Client: The target is the ribosomal protein S30P, or sigma 54 modulation protein, from the Bacteroidota/Chlorobiota group, possibly just one domain of it. The binder is an antibody Fv.

Target: MNTSFTARHFEASKRLHNYSVEAVQKLTKFYDGILDCDIIVQPTQDHDEPQSAELTVKVKGDLLQASEKAATYEQALGKAIDNMTRQLRKYKDKRSK

Starting design: VH: QVQLQESGPGLVKPSETLSLTCTVSGFSLTSYDVHWVRQAPGKGLEWLGVIWKDRGTYYNTPFTSRLTISVDTSKNQFSLKLSSVTAADTAVYYCARSQKSYLDHWGQGTLVTVSS VL: EIVLTQSPDFQSVTPKEKVTITCRASQSVDEFLHWYQQKPDQSPKLLIKHIDELQSGIPSRFSGSGSGTDFTLTINSLEAEDAATYYCQQGDGMPFTFGQGTKLEIK

Predicted structure:
């Protein structure tokens, strides 16, 4: 699985970068056919959920996207991973006829 | 090499719009963000806002209703407009660039006086 | 908004002495704390980025240290040309903010 990390509108610490790349690896344990996983993190205008994470996952014949907000980038990414896991389950069910 | 140069009128009347241009050279507009910072005479630095390389903007809270930052890539120019000015807007105005979280190159600054 | 408080506001210093300027942030700014020098009638100039990384062309008598919320700029042997106002700046969050400045004068 090819992974990219992009921080928009702020400089991400090395800790956040490494955490994010490592955290999305759990998607490969759920589905081993992921071609690419692109991580985008950026601030929001929402006072209560000021940090967002977006995952774009490329699989054969489809492009899946999950976007979540939270108090921290790590929490937003965790929510986006949970969202993406649900989408991957639906994708796998469609292929397992 | 890397250059930023502010220009515009040195005198603006109260209630009018302050309009400045930052002409840049020596770097790619798609790789760097441009910020505006001002300094009232004898005072410290005040960050006004940024236009990011993806063209999004962020304005410091006191200026959200009055400030517009824009870019004309064909002219290598960034613009600042500050509406409804008062004497409190008298300052030296700087443009500066960033790729990270710091401002590594600054223009020379241009003084704008708001006076009747 | 992250507030940066510098100390002292003003210092009159004899050449060749060691000078220490502090910057305290109202919350952690991680490694995104930077220092600028502004000489009279000039634009600010980046001195130190990411707490302790000297910008290219900056003399080695300048150094930075600290972590989280407490940061220090040190000039180990002050020279006359170092008479200036010094600012810390955080880039951890928007808006970027500056400390109020520390003015150094030569006795």
């Amino acid at each position: 699985m090819n992974t990219s990390f992009t921080a928009r509108h702020f400089e991400a610490s090395k800790r956040l970068h490494n955490y994010s790349v490592e955290a999305v690896q759990k998607l490969t344990k759920f589905y081993d056919g992921i071609l690419d996983c692109d991580i985008i993190v950026q601030p929001t205008q929402d006072h209560d959920e000021p940090q967002s994470a977006e995952l774009t996952v490329k699989v054969k014949g489809d492009l899946l996207q999950a976007s979540e907000k939270a108090a921290t980038y790590e929490q937003a990414l965790g929510k986006a991973i949970d969202n993406m896991t649900r989408q991957l389950r639906k994708y796998k069910d469609k292929r397992s006829k | 090499q890397v250059q930023l140069q502010e220009s515009g009128p040195g005198l603006v009347k109260p209630s009018e719009t302050l309009s400045l241009t930052c002409t840049v050279s020596g770097f790619s507009l798609t790789s760097y963000d441009v910020h505006w910072v001002r300094q009232a005479p004898g005072k410290g630095l005040e960050w006004l806002g940024v236009i990011w390389k993806d063209r999004g903007t962020y304005y410091n809270t006191p200026f959200t209703s009055r400030l517009t930052i824009s870019v004309d890539t064909s002219k290598n120019q960034f613009s600042l407009k500050l509406s409804s000015v008062t004497a409190a807007d008298t300052a030296v105005y700087y443009c500066a660039r960033s790729q990270k979280s710091y401002l590594d190159h600054w223009g020379q600054g241009t003084l704008v006086t708001v006076s009747s | 908004e992250i507030v940066l408080t510098q100390s002292p506001d003003f210092q009159s210093v004899t050449p060749k002495e060691k000078v220490t300027i502090t910057c305290r942030a109202s919350q952690s700014v991680d490694e995104f704390l930077h220092w600028y020098q502004q000489k009279p009638d000039q634009s600010p100039k980046l001195l130190i980025k990411h707490i302790d990384e000297l910008q290219s062309g900056i003399p080695s008598r300048f150094s930075g240290s600290g972590s989280g919320t407490d940061f220090t700029l040190t000039i180990n042997s002050l020279e006359a040309e170092d008479a200036a106002t010094y600012y810390c700046q955080q880039g951890d969050g928007m808006p970027f903010t500056f400390g109020q400045g520390t003015k150094l004068e030569i006795k």

Where do they meet?

Consultant: At a target loop running from His9 to Ser13. Every structure and binding outcome here is computed, not measured. Residues are numbered sequentially along each chain, without an antibody numbering scheme.

VH Trp52 and Asp54 rest against target His9, and Asp54 hydrogen-bonds to it. Target Glu11 is surrounded by VH Lys100 and Ser101 and VL Phe32 and His50, with hydrogen bonds from Ser101 and His50. VL Phe32 also meets target Ser13, while VL Glu31 puts a like charge near Glu11.

Client: In which direction does VL Phe32 to Pro push binding?

Consultant: Downward, in the prediction. The phenyl ring lies against target Glu11 and Ser13, whereas the mutant cannot be placed reliably. Proline has little reach and restricts the backbone, so it may lose that packing or distort CDR-L1.

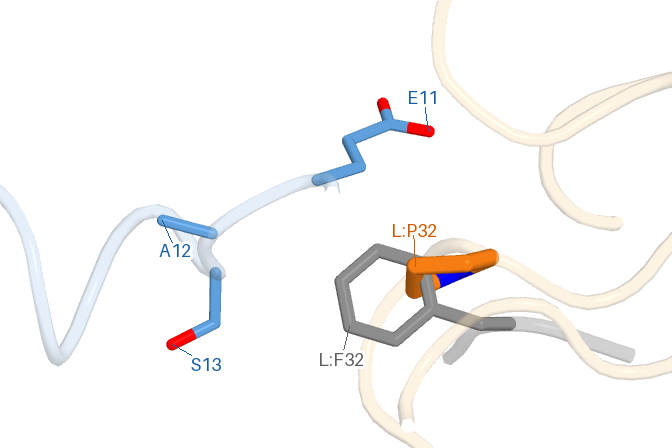
VL Phe32 to Pro, with the old side chain in gray, the new one in orange, and target Glu11, Ala12 and Ser13 in blue. Here and below, any dashes link polar atoms that lie close in one sampled model; a bond that most other predictions lack is treated as absent in the text.

Client: Do VH Trp52 to Tyr and Asp54 to Ser improve complementarity?

Consultant: No, predicted binding is far worse, with no dependable bound structure. Both CDR-H2 partners of target His9 become smaller, plausibly leaving its ring poorly held, though their separate effects are unresolved.

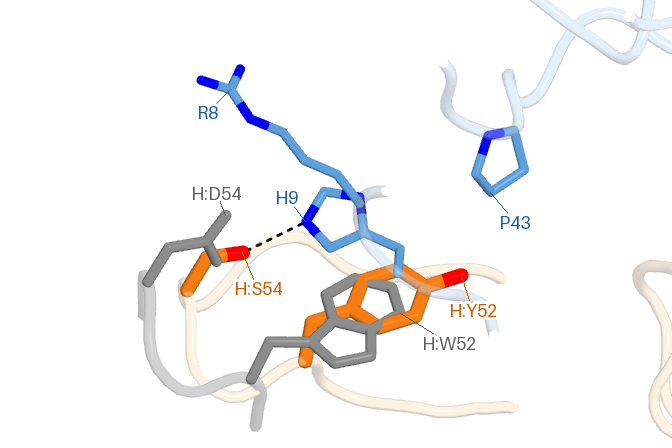
VH Trp52 to Tyr and Asp54 to Ser, with target Arg8, His9 and Pro43.

Client: True or false: a mutant with VH Trp52 to Tyr, VL Glu31 to Asp and VL Phe32 to His binds about as well as the starting design?

Consultant: False; it is predicted to bind far worse, and its placement is uncertain. Smaller, more polar rings may pack less well against target His9, Glu11 and Ser13, while aspartate keeps the negative charge. No single substitution can be blamed.

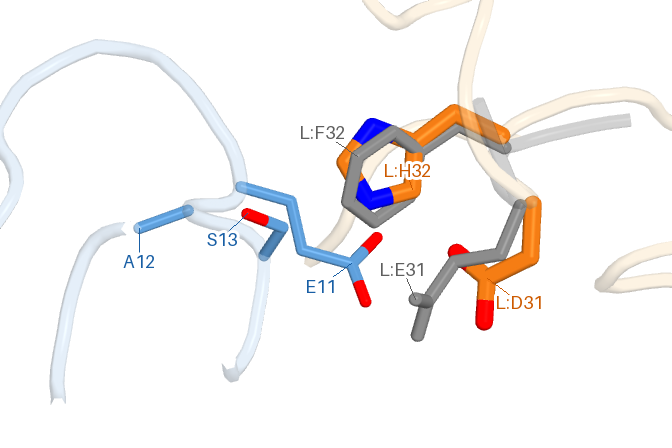
VL Glu31 to Asp and Phe32 to His, with target Glu11, Ala12 and Ser13.

Client: Do VH Trp52 to Leu and Lys100 to Arg give the target a stronger partner?

Consultant: No, a much weaker one is predicted. The original residues lean on target His9 and Glu11 respectively, and no trustworthy contacts emerge for their replacements. Leucine lacks the flat aromatic face, and arginine carries its charge on a bulkier tip; either might spoil the fit.

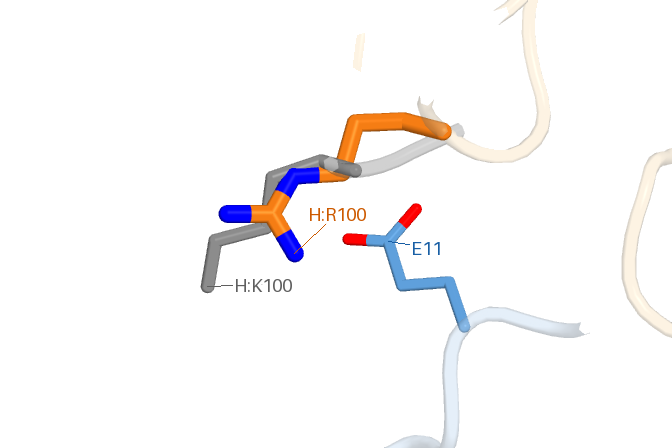
VH Lys100 to Arg, with target Glu11.

Client: Is the binder worse after VH Asp54 to Arg, VH Ser101 to His and VL His50 to Lys?

Consultant: Yes, modelled binding is far worse, without a clear docking position. All three original residues form hydrogen bonds, Asp54 to target His9 and the others to target Glu11. Positive charge near a glutamate may look attractive, but it probably cannot make up for well-placed bonds here.

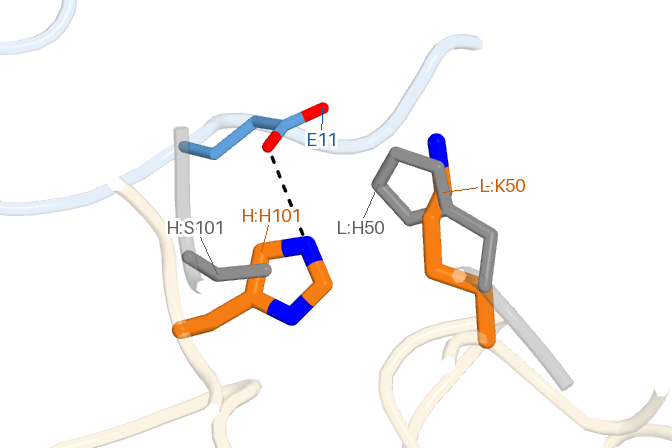
VH Ser101 to His and VL His50 to Lys, with target Glu11.

Client: Which way does VH Lys100 to Gly move binding?

Consultant: Sharply downward, as computed. Lysine lies against target Glu11 and offers an opposite charge, while the mutant has no well-defined complex. Glycine removes the side chain and may also loosen CDR-H3.

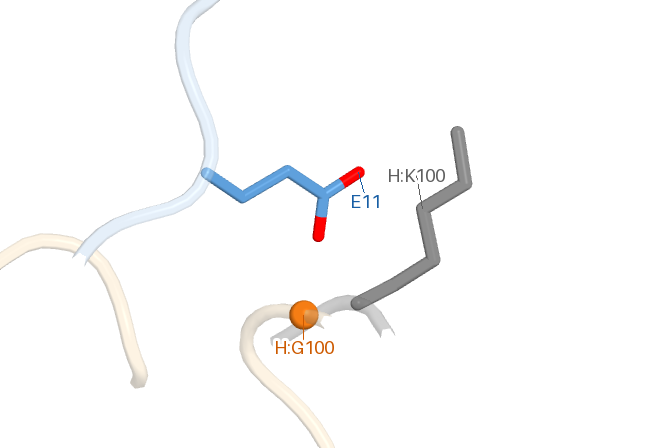
VH Lys100 to Gly, with target Glu11.

Client: Does VH Asp54 to His improve the fit?

Consultant: No, predicted binding falls steeply, and the new contacts cannot be read with confidence. Aspartate hydrogen-bonds to target His9. A larger, mostly neutral imidazole probably makes a poor substitute for that compact, charged acceptor.

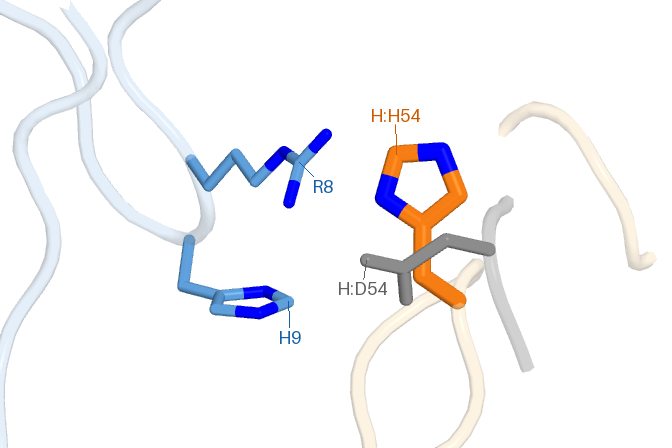
VH Asp54 to His, with target Arg8 and His9.

Client: The mutant with only VH Asp54 to Ser and the starting design bind about equally. True or false?

Consultant: False; the mutant is expected to bind far worse, again with no reliable placement. Since a small polar residue also fails, target His9 seems to need the carboxylate's charge or reach. The starting design remains the best design so far.

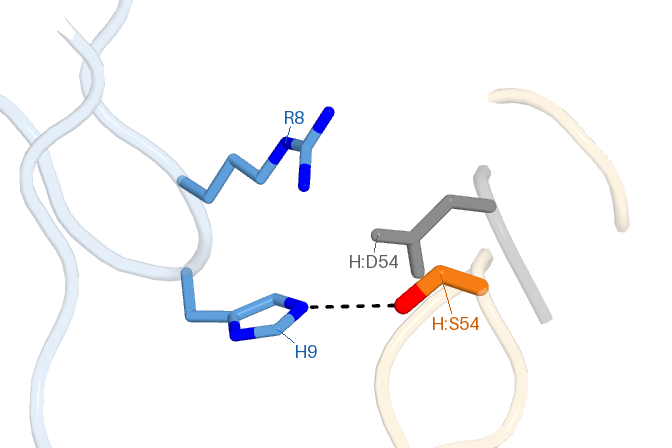
VH Asp54 to Ser, with target Arg8 and His9.

Client: Would VL Phe32 to Leu with VL Gly93 to Asp make a stronger partner?

Consultant: Yes, a stronger one is predicted, and both substitutions carry forward. Leucine keeps the packing against target Glu11 and Ser13, and Asp93 grazes target Gln51, where glycine has no lasting contact.

Nearby, VL Asp30 and Glu31 now rest against target Ser13, Asp30 hydrogen-bonds to it, and Glu31 no longer sits close to the like charge of target Glu11. CDR-L1 may settle better around the smaller leucine, but neither substitution can take sole credit.

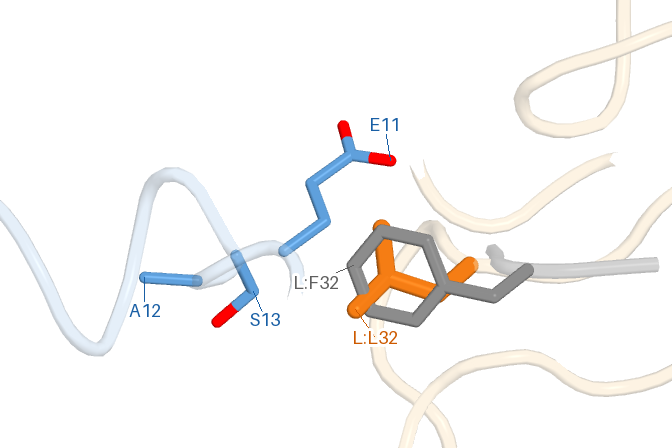
VL Phe32 to Leu, with target Glu11, Ala12 and Ser13.

Client: Is that design a worse binder after VL Met94 to Leu?

Consultant: No, it is predicted to bind better, so Leu94 stays. Both side chains only brush target His9, and the contacts do not explain the gain.

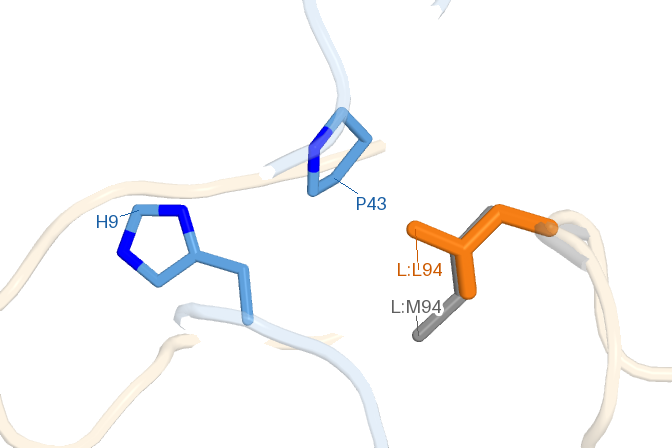
VL Met94 to Leu, with target His9 and Pro43.

Client: Where do VH Trp52 to Tyr, VH Lys100 to Tyr and VL Leu32 to Lys push binding?

Consultant: Far below the best design so far, in the prediction, and no credible bound arrangement appears. Packing against target His9, Glu11 and Ser13 is altered all at once. Every mutant replacing VH Trp52 fares badly, which suggests its broad ring matters, although each also carries other substitutions.

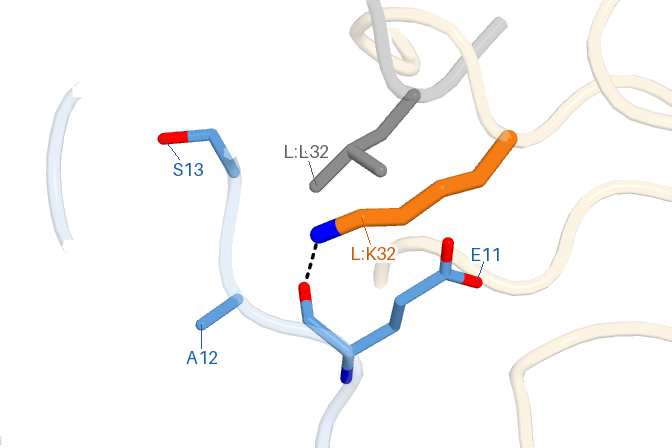
VL Leu32 to Lys, with target Glu11, Ala12 and Ser13.

Client: Is complementarity improved by VL Glu31 to Phe and His50 to Thr?

Consultant: No, computed binding worsens greatly, leaving the complex uncertain. In the best design so far, Glu31 lies against target Ser13 and Lys14 and hydrogen-bonds to the Lys14 backbone, while His50 bonds to target Glu11. Phenylalanine's side chain cannot form such a bond, and threonine may be too short to reach Glu11.

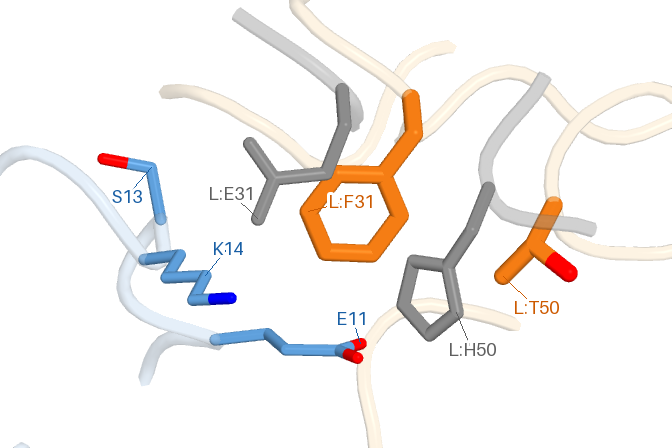
VL Glu31 to Phe and His50 to Thr, with target Glu11, Ser13 and Lys14.

Client: True or false: VL Gln55 to His leaves binding about equal to that of the best design so far?

Consultant: True, as modelled. Neither residue keeps contact with the target, which probably explains the indifference. Gln55 is retained.

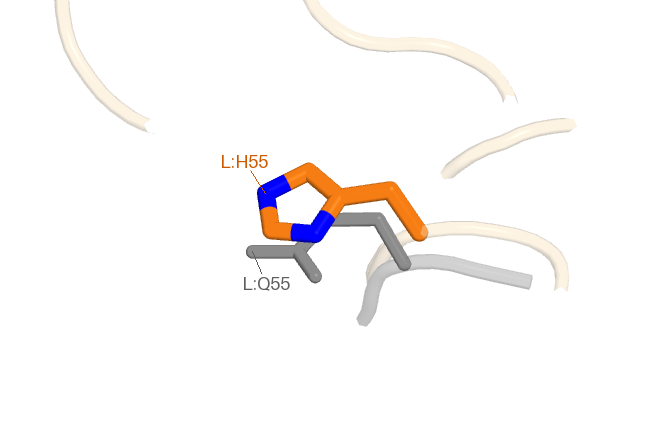
VL Gln55 to His, with no target residue near enough to be drawn.

Client: Does the target get a stronger partner from VH Leu103 to Phe, VL Asp92 to His and VL Phe96 to Tyr?

Consultant: Yes, a far stronger one is predicted, and all three are kept. His92 lightly touches target Phe10 and Arg15, whereas Asp92 has no steady contact. The other two positions make no lasting contact before or after.

Elsewhere, VL Asp93 gains a hydrogen bond to target Gln51 and VL Leu94 settles against target Pro43, though VL Glu31 loses its packing with target Lys14. The substitutions may reposition CDR-L3 indirectly, but their individual shares are unknown.

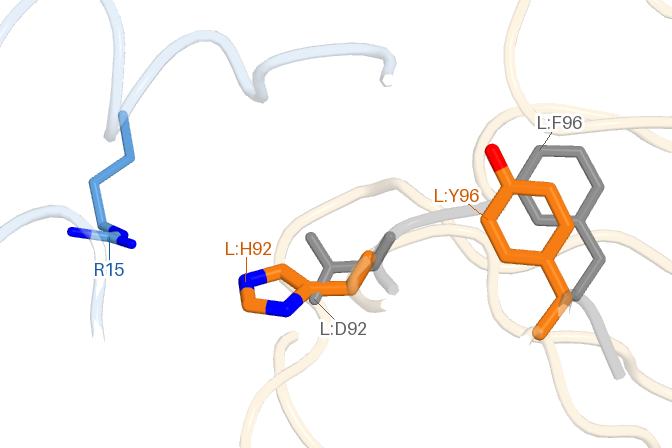
VL Asp92 to His and Phe96 to Tyr, with target Arg15.

Client: Is this binder worse after VH Gln99 to Lys, VH Lys100 to Gly and VL His92 to Gly?

Consultant: Yes, it is predicted to bind worse, so none is kept. Gly100 only skims target Glu11, Gly92 loses the light contacts of histidine, and position 99 stays off the target. Hydrogen bonds also disappear between VH Trp52 and the target His9 backbone, and between VL Asp93 and target Gln51. The glycines may cost both packing and loop rigidity.

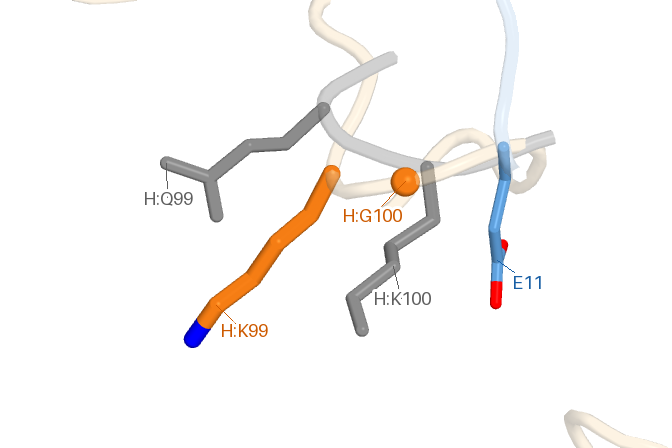
VH Gln99 to Lys and Lys100 to Gly, with target Glu11.

Client: Which design is best overall?

Consultant: The one combining VH Leu103 to Phe with VL Phe32 to Leu, Asp92 to His, Gly93 to Asp, Met94 to Leu and Phe96 to Tyr. Its predicted binding is far better than at the start, and its interface is confidently modelled.

Final design: VH: QVQLQESGPGLVKPSETLSLTCTVSGFSLTSYDVHWVRQAPGKGLEWLGVIWKDRGTYYNTPFTSRLTISVDTSKNQFSLKLSSVTAADTAVYYCARSQKSYFDHWGQGTLVTVSS VL: EIVLTQSPDFQSVTPKEKVTITCRASQSVDELLHWYQQKPDQSPKLLIKHIDELQSGIPSRFSGSGSGTDFTLTINSLEAEDAATYYCQQGHDLPYTFGQGTKLEIK

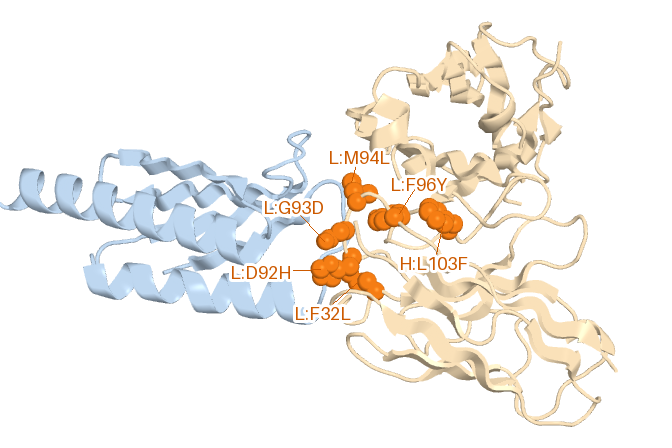
The whole final complex, with the target in pale blue, the binder in pale orange, and side chains that differ from the start as orange spheres.

Client: What does this target want from a binder?

Consultant: The predictions favor a close hold on target His9 and Glu11. For His9, that means a broad aromatic ring at VH Trp52 and a short carboxylate at VH Asp54. For Glu11, it means the long, positive VH Lys100 and hydrogen bonds from VH Ser101 and VL His50. Single substitutions support Asp54 and Lys100; the others rest on contacts and combined changes.

Around that core, they favor leucines at VL 32, against target Glu11 and Ser13, and at VL 94, against target Pro43. Acidic VL residues supply polar contacts: Asp30 bonds to target Ser13 and forms a salt bridge with target Arg15, Glu31 bonds to the target Lys14 backbone, and Asp93 to target Gln51. The VH Thr57 backbone bonds to target Gln45. VL His92, VL Tyr96 and VH Phe103 are favored as a group.

The predictions argue against proline at VL 32, glycine at VH 100, histidine or serine at VH 54, and replacing several core contacts at once.